Designing a minibinder against pineapple glutathione S-transferase

An arginine stands out at one end of a mostly helical, largely hydrophobic site on glutathione S-transferase from pineapple (Ananas comosus). It offers a binder a positive charge and hydrogen-bond donors among greasy neighbors. The partner here was a 64-residue minibinder with three helices. All structures and changes in binding described below were computed, and none was checked by experiment.

Target sequence: MAVTKEELDTSGEGDVKIGICLSDVDSAMKMFWAVNGPVILPSDPYDRAQARFWAKYVDDKIPTPLRVVIGLLPGNKEDAIQEMKTTLQQLESAFTKCSKGKAFFGGDTIGYLDMALGCFLSWFKAVEMMNTGVNILDEAKTPLLAEWANRFYSDDAVKEVMPEPDVLVEHVKKNVVQAKEN

Starting binder: DIIEIFEEKQKTMDPEELYIEAKKMYKKFLDGEFFDGDEDPNEGFYKLNILIAFLLYFKSPIKQ

The predicted pose of the binder on its target:
Amino acid sequence: MAVTKEELDTSGEGDVKIGICLSDVDSAMKMFWAVNGPVILPSDPYDRAQARFWAKYVDDKIPTPLRVVIGLLPGNKEDAIQEMKTTLQQLESAFTKCSKGKAFFGGDTIGYLDMALGCFLSWFKAVEMMNTGVNILDEAKTPLLAEWANRFYSDDAVKEVMPEPDVLVEHVKKNVVQAKEN
Amino acid sequence: DIIEIFEEKQKTMDPEELYIEAKKMYKKFLDGEFFDGDEDPNEGFYKLNILIAFLLYFKSPIKQ
Repeated sequence: MAVTKEELDTSGEGDVKIGICLSDVDSAMKMFWAVNGPVILPSDPYDRAQARFWAKYVDDKIPTPLRVVIGLLPGNKEDAIQEMKTTLQQLESAFTKCSKGKAFFGGDTIGYLDMALGCFLSWFKAVEMMNTGVNILDEAKTPLLAEWANRFYSDDAVKEVMPEPDVLVEHVKKNVVQAKEN
Repeated sequence: DIIEIFEEKQKTMDPEELYIEAKKMYKKFLDGEFFDGDEDPNEGFYKLNILIAFLLYFKSPIKQ
């Protein structure tokens, strides 16, 4: 078979077979942002580049260890938990610089990076519920992100959208754990 | 492909309509209707995360 590429032509890297979804919450948001979506990226070019960098960093660093922890990928669960926590410590530092003392990564209002990271918050809580004694957003290590997460969840639009963590727990049990344990 | 589906829909739908469409797919997905038989759970994981991001994005649009 002389197939040179996976099923889709890709402009990125990684596994093209499911790569349109694998690392690309950022890509989905870029697509809609470019077509007269709301202005959710900073107007300053440097700040905009920072937001894009960190959003890609989240997509590169969170989904893979998260899949290990919930049983979708083989791997050491404890190492994957630590990888997510280490990633969040880097984002704690980024929050200080990107927020410039304001409530969100995007400043006074929820912006691009807030959404890119925030969409995983219910997963973090689900992981903590499924793994007694595990804290993904560790208030001792990432107090600014812990406070930020509370503010993010308090937003009326976010409350309407974000899945309850127990719904995600049931999704994992139904579609991952129960399928595998027998 | 969720991204391609919504890329096409956005040609004729405003953010409120896109939100409604994404919400329908999201609810069906959480209810397990996306898993026709033995669908790969890794695909489901990414579809779910993309739908959450779409809902946040479409719900957030500036009403300007």

The binder's third helix supplied most of the starting interface, running from the target's R67 and W123 to its F32 and V161. Each variant was made from the best design so far, called the parent sequence, and compared with it.

The binder mutation N42→I was predicted to weaken binding greatly. In the parent, N42 hydrogen-bonded to the target's R67 and to the backbone of its L72. Isoleucine is similar in size but has no polar side-chain atoms, so it can make neither bond. The variant could not be placed reliably on the target, suggesting that these bonds helped anchor this end of the helix.

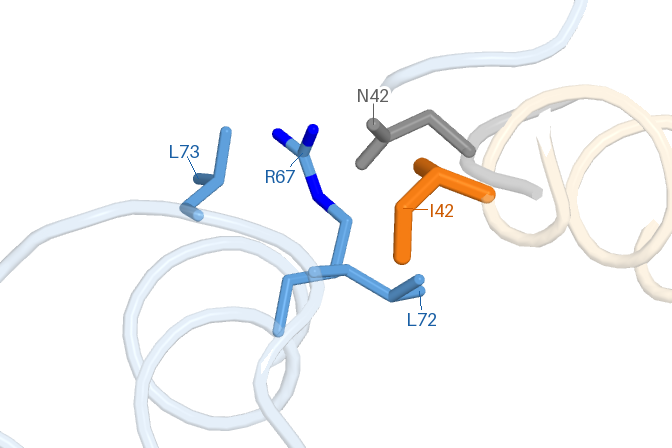
N42→I laid onto the parent's pose near target R67, L72 and L73, with the old side chain in gray, the new one in orange and target residues in blue. Dashes in these pictures mark polar contacts in a single prediction; a bond that most other predictions lack is treated as absent in the text.

K23→Q + N42→V + F54→Q + L56→V gave a far poorer predicted binder. Besides losing the N42 amide, it put a polar group where F54 had met the target's A28 and F32, and shortened L56, which had nestled among target residues including M115, F152 and V161. Binder K23 had only grazed target E160. No dependable binding mode emerged, and the damage could not be assigned to any one mutation.

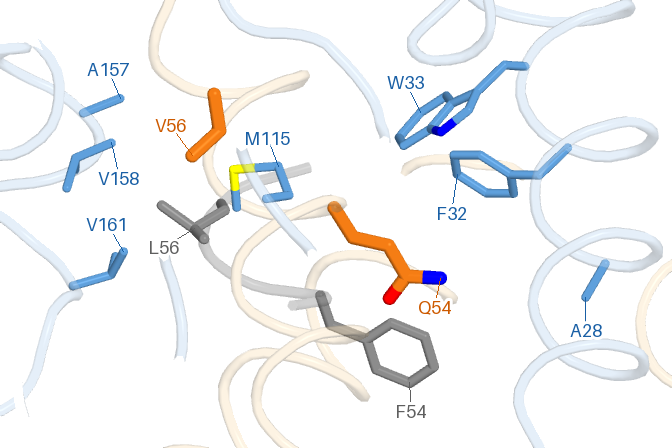
L56→V and F54→Q with target A28, F32, M115, V158 and V161.

With F58→V, predicted affinity was much lower. The binder's F58 had rested against the target's F32, and with valine the complex had no well-defined arrangement. A small branched side chain probably cannot replace the broad face of an aromatic ring, so a residue with few partners may still matter a great deal.

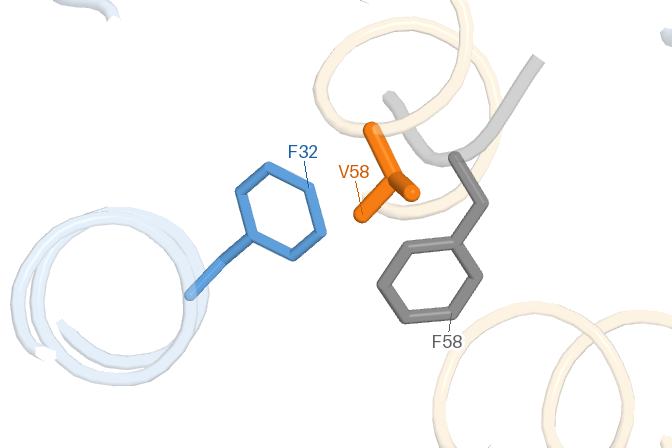
F58→V beside target F32.

D31→Q + Y57→F came out behind in the prediction. Binder Y57 had hydrogen-bonded to the backbone of target F32. Phenylalanine, lacking the hydroxyl, lost that bond while staying against target F32, W33 and I40. At binder position 31, a faint contact with target K174 disappeared. The binder also shifted, losing contacts with target V25, A28 and M31. The missing hydroxyl is a plausible cause, but it was not tested alone.

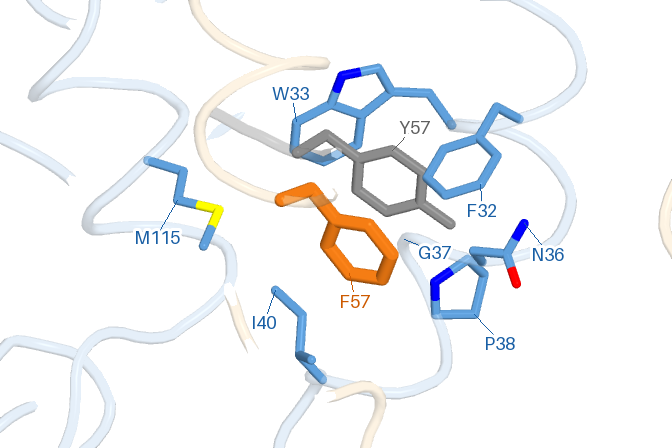
Y57→F among target F32, W33, N36, P38, I40 and M115.

P61→E was predicted to strengthen binding. Neither residue made a lasting contact with the target, so the interface does not explain the gain. Proline lacks the backbone amide hydrogen used in helical hydrogen bonding, and replacing it may have steadied the end of the binder's third helix. This variant became the parent sequence.

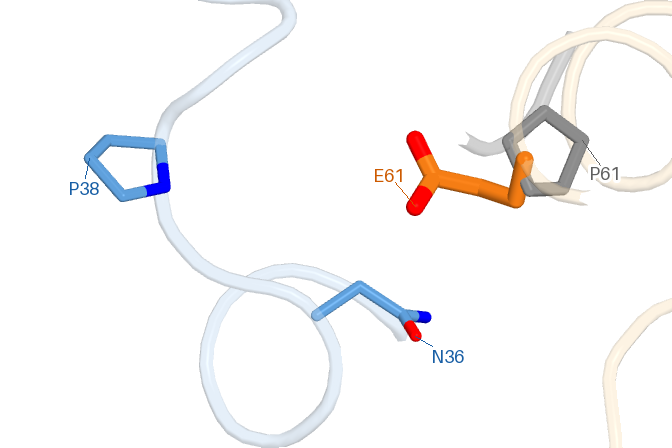
P61→E with target N36 and P38.

For P41→R + F54→G, the modelled interaction got much weaker. Binder P41 had only brushed target L72, whereas F54 had covered target A28 and F32. Glycine removes that ring entirely and also favors helices poorly, which could explain why no credible complex was found. The new arginine may have contributed as well.

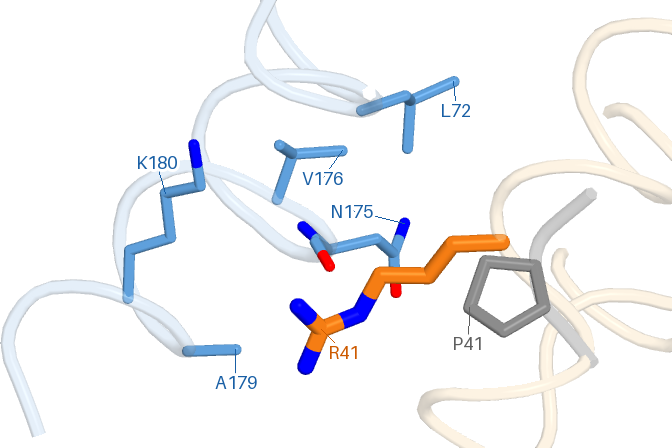
P41→R with target L72, N175, V176, A179 and K180.

F54→W + F58→M was a far poorer predicted binder than the parent. The tryptophan still reached target A28 but no longer F32, and the methionine held no consistent contact. Both binder positions had therefore let go of target F32, and a new salt bridge from binder K23 to target E160 did not compensate. Being large and hydrophobic was apparently not enough for this pair; shape seemed to matter too.

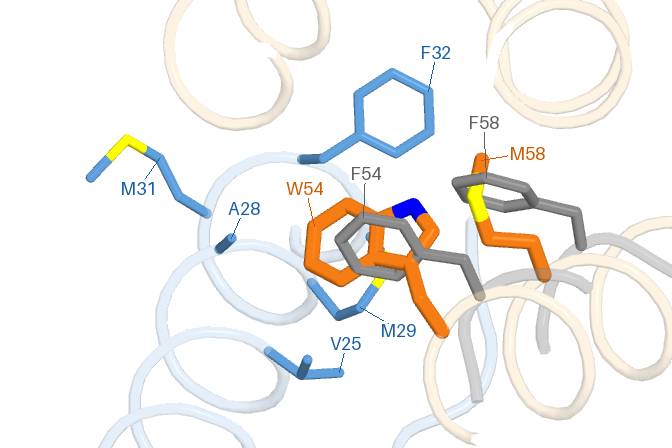
F54→W and F58→M with target V25, A28, M29, M31 and F32.

F6→M + F58→Q lowered predicted affinity sharply. Binder F6 had no persistent target contact, while glutamine put a polar amide in place of the ring that had met target F32. The variant's placement was too uncertain to read contacts from. The result agreed with F58→V, although an effect of M6 on the binder's own fold could not be excluded.

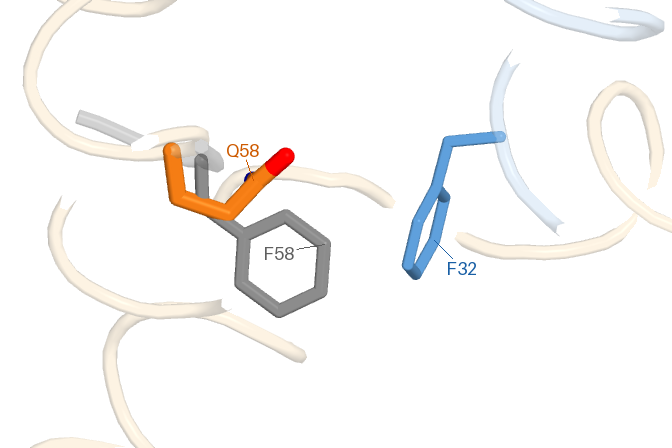
F58→Q laid onto the parent's pose beside target F32.

Y26→F + F34→H + Y46→D + F58→N fell far behind in the prediction. Binder position 26 lost its hydrogen bond to the backbone of target V161 and lay against P163 instead. D46 formed a salt bridge with target R67 but gave up the tyrosine's packing against P63 and R67. N58 lost touch with target F32, and binder position 34 had no steady partner before or after. The change at 58 was a likely contributor, and an attractive charge pair did not rescue the combination.

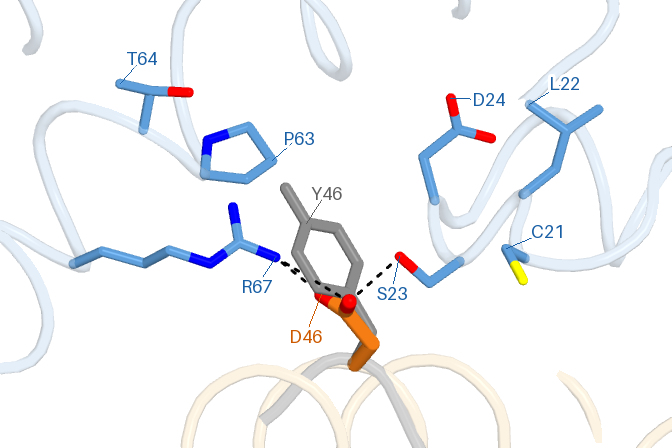
Y46→D with target C21, S23, P63 and R67.

With I3→V + S60→I, the modelled interaction got stronger. Binder S60 had scarcely reached target M115, but isoleucine packed against both M115 and I110, a sensible match of greasy surfaces. The shorter V3 lost contact with target A28 and M31. The binder also moved, bringing its L18 onto target A28, M29 and F32 while its E7 and Q10 came away. The added packing at 60 is an appealing explanation, though neither mutation was isolated. Both were carried forward.

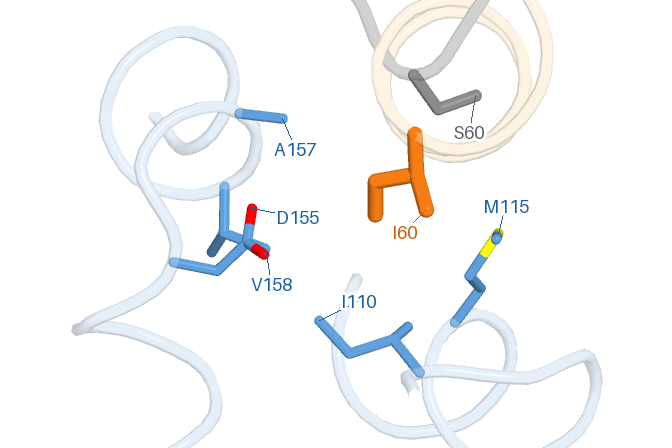
S60→I with target I110, M115, A157 and V158.

L55→M was predicted to weaken binding. Both side chains lay against target V161, so that contact does not explain the loss. The binder shifted, with its A53 leaving target W33 and its N49 exchanging contact with target F120 for a hydrogen bond to W123. Even a conservative mutation can rearrange a modelled interface.

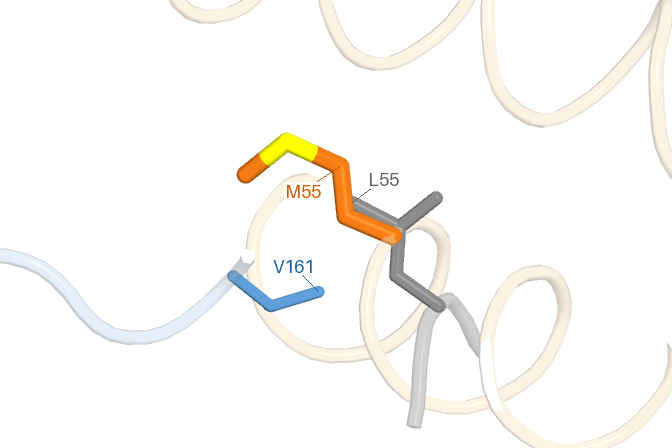
L55→M beside target V161.

Q10→R + Y46→D gave a poorer predicted binder. Binder R10 reached target F32 and hydrogen-bonded to N36, where glutamine had made no stable contact in this parent. D46 again paired with target R67 at the cost of the ring's packing, and a shift pulled binder L18 off the target. Salt bridges must pay for stripping water from both charges, so this one may have been worth less than the tyrosine it replaced.

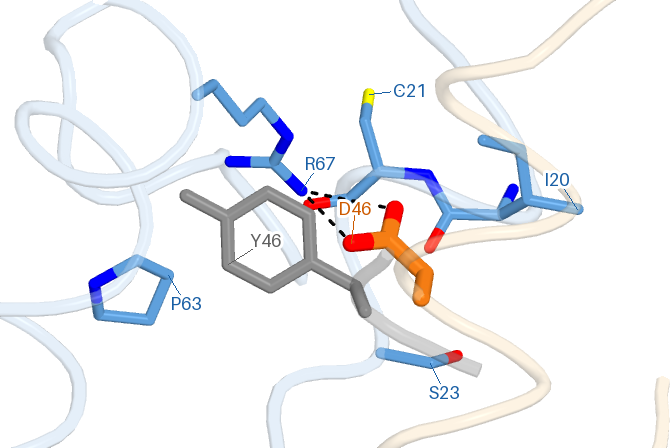
Y46→D with target I20, C21, S23, P63 and R67.

Predicted affinity was lower for I5→L + M25→I + Y46→E + K47→E. Binder K47 had formed a salt bridge with target D26, and glutamate put a like charge there instead. E46 made only glancing contacts, losing the tyrosine's packing and its hydrogen bond to target R67. Binder position 25 exchanged target M29 for L22, and position 5 stayed off the interface. Charge repulsion and the lost ring were both plausible causes.

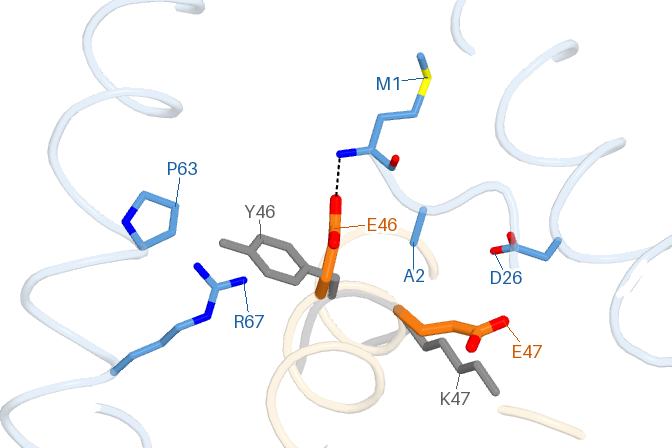
Y46→E and K47→E with target M1, A2, D26, P63 and R67.

Q10→R + G44→V + A53→V + L55→M came out ahead in the prediction. Binder A53 had touched target W33, whereas the larger valine fitted against V25, M29 and C119. Binder R10 met target V35, V44 grazed target H171, and M55 stayed on target V161. As the binder shifted, its L18 left the interface and its Y19 gained a hydrogen bond to the backbone of target E160. Fuller packing at 53 may have helped, but no mutation could be credited separately. All four entered the parent sequence, including L55→M, which had been unfavorable alone.

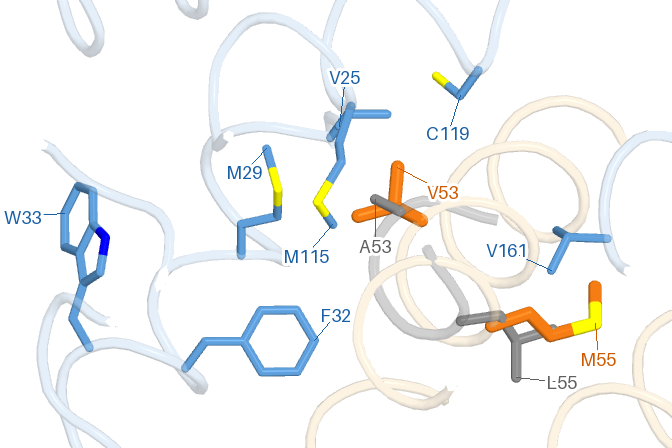
A53→V and L55→M with target V25, M29, W33, C119 and V161.

D31→N left predicted affinity about the same. A hydrogen bond between binder position 31 and target K174, made through the backbone, was no longer seen. Neither that bond nor the negative charge appeared to count for much, and the parent was kept.

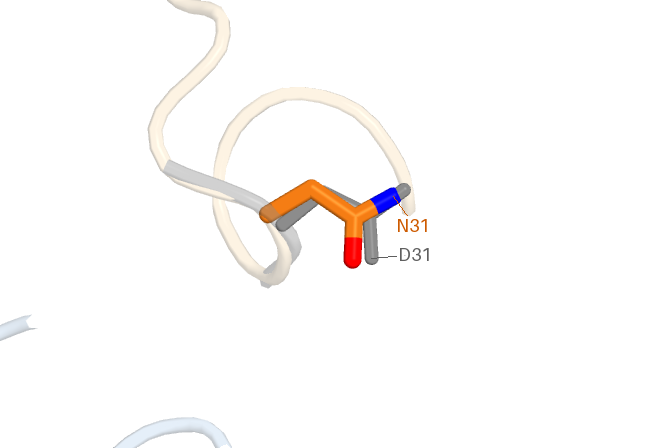
D31→N, with no target residue close enough to be drawn.

L30→V made no appreciable difference to predicted binding. Valine preserved the leucine's contacts with target V167 and H171, including a backbone hydrogen bond, while small gains and losses appeared elsewhere. This position evidently tolerated a shorter hydrophobic side chain, but the mutation was not adopted.

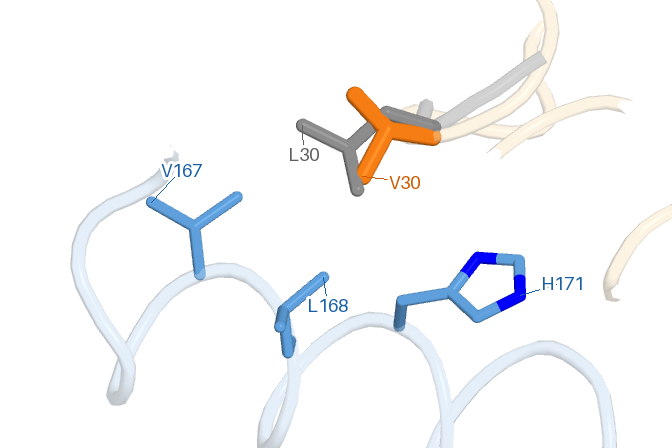
L30→V with target V167, L168 and H171.

Y19→W + V53→P + F58→I + K63→R was predicted to weaken binding severely. Binder W19 lay against target E160 and V161 but lost the tyrosine's hydrogen bond. P53 kept only target C119 and placed a helix-disrupting residue in the middle of the main binding helix. Binder I58 still touched target F32, and R63 gained a salt bridge with target D155. The binder shifted, and either the proline or the lost ring at 58 could have been responsible.

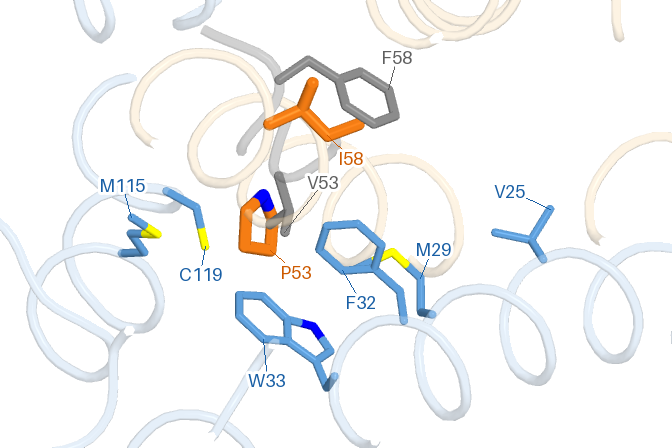
V53→P and F58→I with target V25, M29, F32 and C119.

The best design overall carried I3→V + Q10→R + G44→V + A53→V + L55→M + S60→I + P61→E. It was a far better predicted binder than the starting design, with a confidently modelled interface.

Final binder: DIVEIFEEKRKTMDPEELYIEAKKMYKKFLDGEFFDGDEDPNEVFYKLNILIVFMLYFKIEIKQ

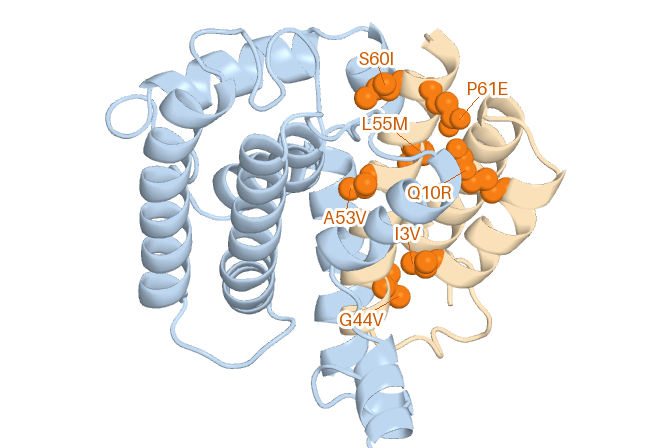
The whole final complex, with the target in pale blue, the binder in pale orange and side chains that differ from the start as orange spheres.

For this target, the predictions favor a long binder helix with hydrophobic side chains along its contact face and polar anchors near target R67. Binder N42 and F58 have the clearest support, since replacing either alone caused a large predicted loss: position 42 suits an amide that bonds to target R67 and L72, and position 58 a phenylalanine against target F32. Evidence from combined mutations also favors F54 beside that same target ring, Y46 against target P63 and R67, L56 among target M115, F152 and V161, and Y57 near target F32 and I40. Binder F45 and N49 meet target W123 but were never varied.

The preferred design also has branched hydrophobic residues at binder positions 53 and 60, facing target V25 and I110 respectively, and glutamate in place of proline at 61. Positions 30 and 31 tolerated conservative changes. The predictions argue against trading the aromatic ring at 46 for an acid, replacing the phenylalanines at 54 and 58, putting a negative charge near target D26, or introducing proline into the middle of the binding helix.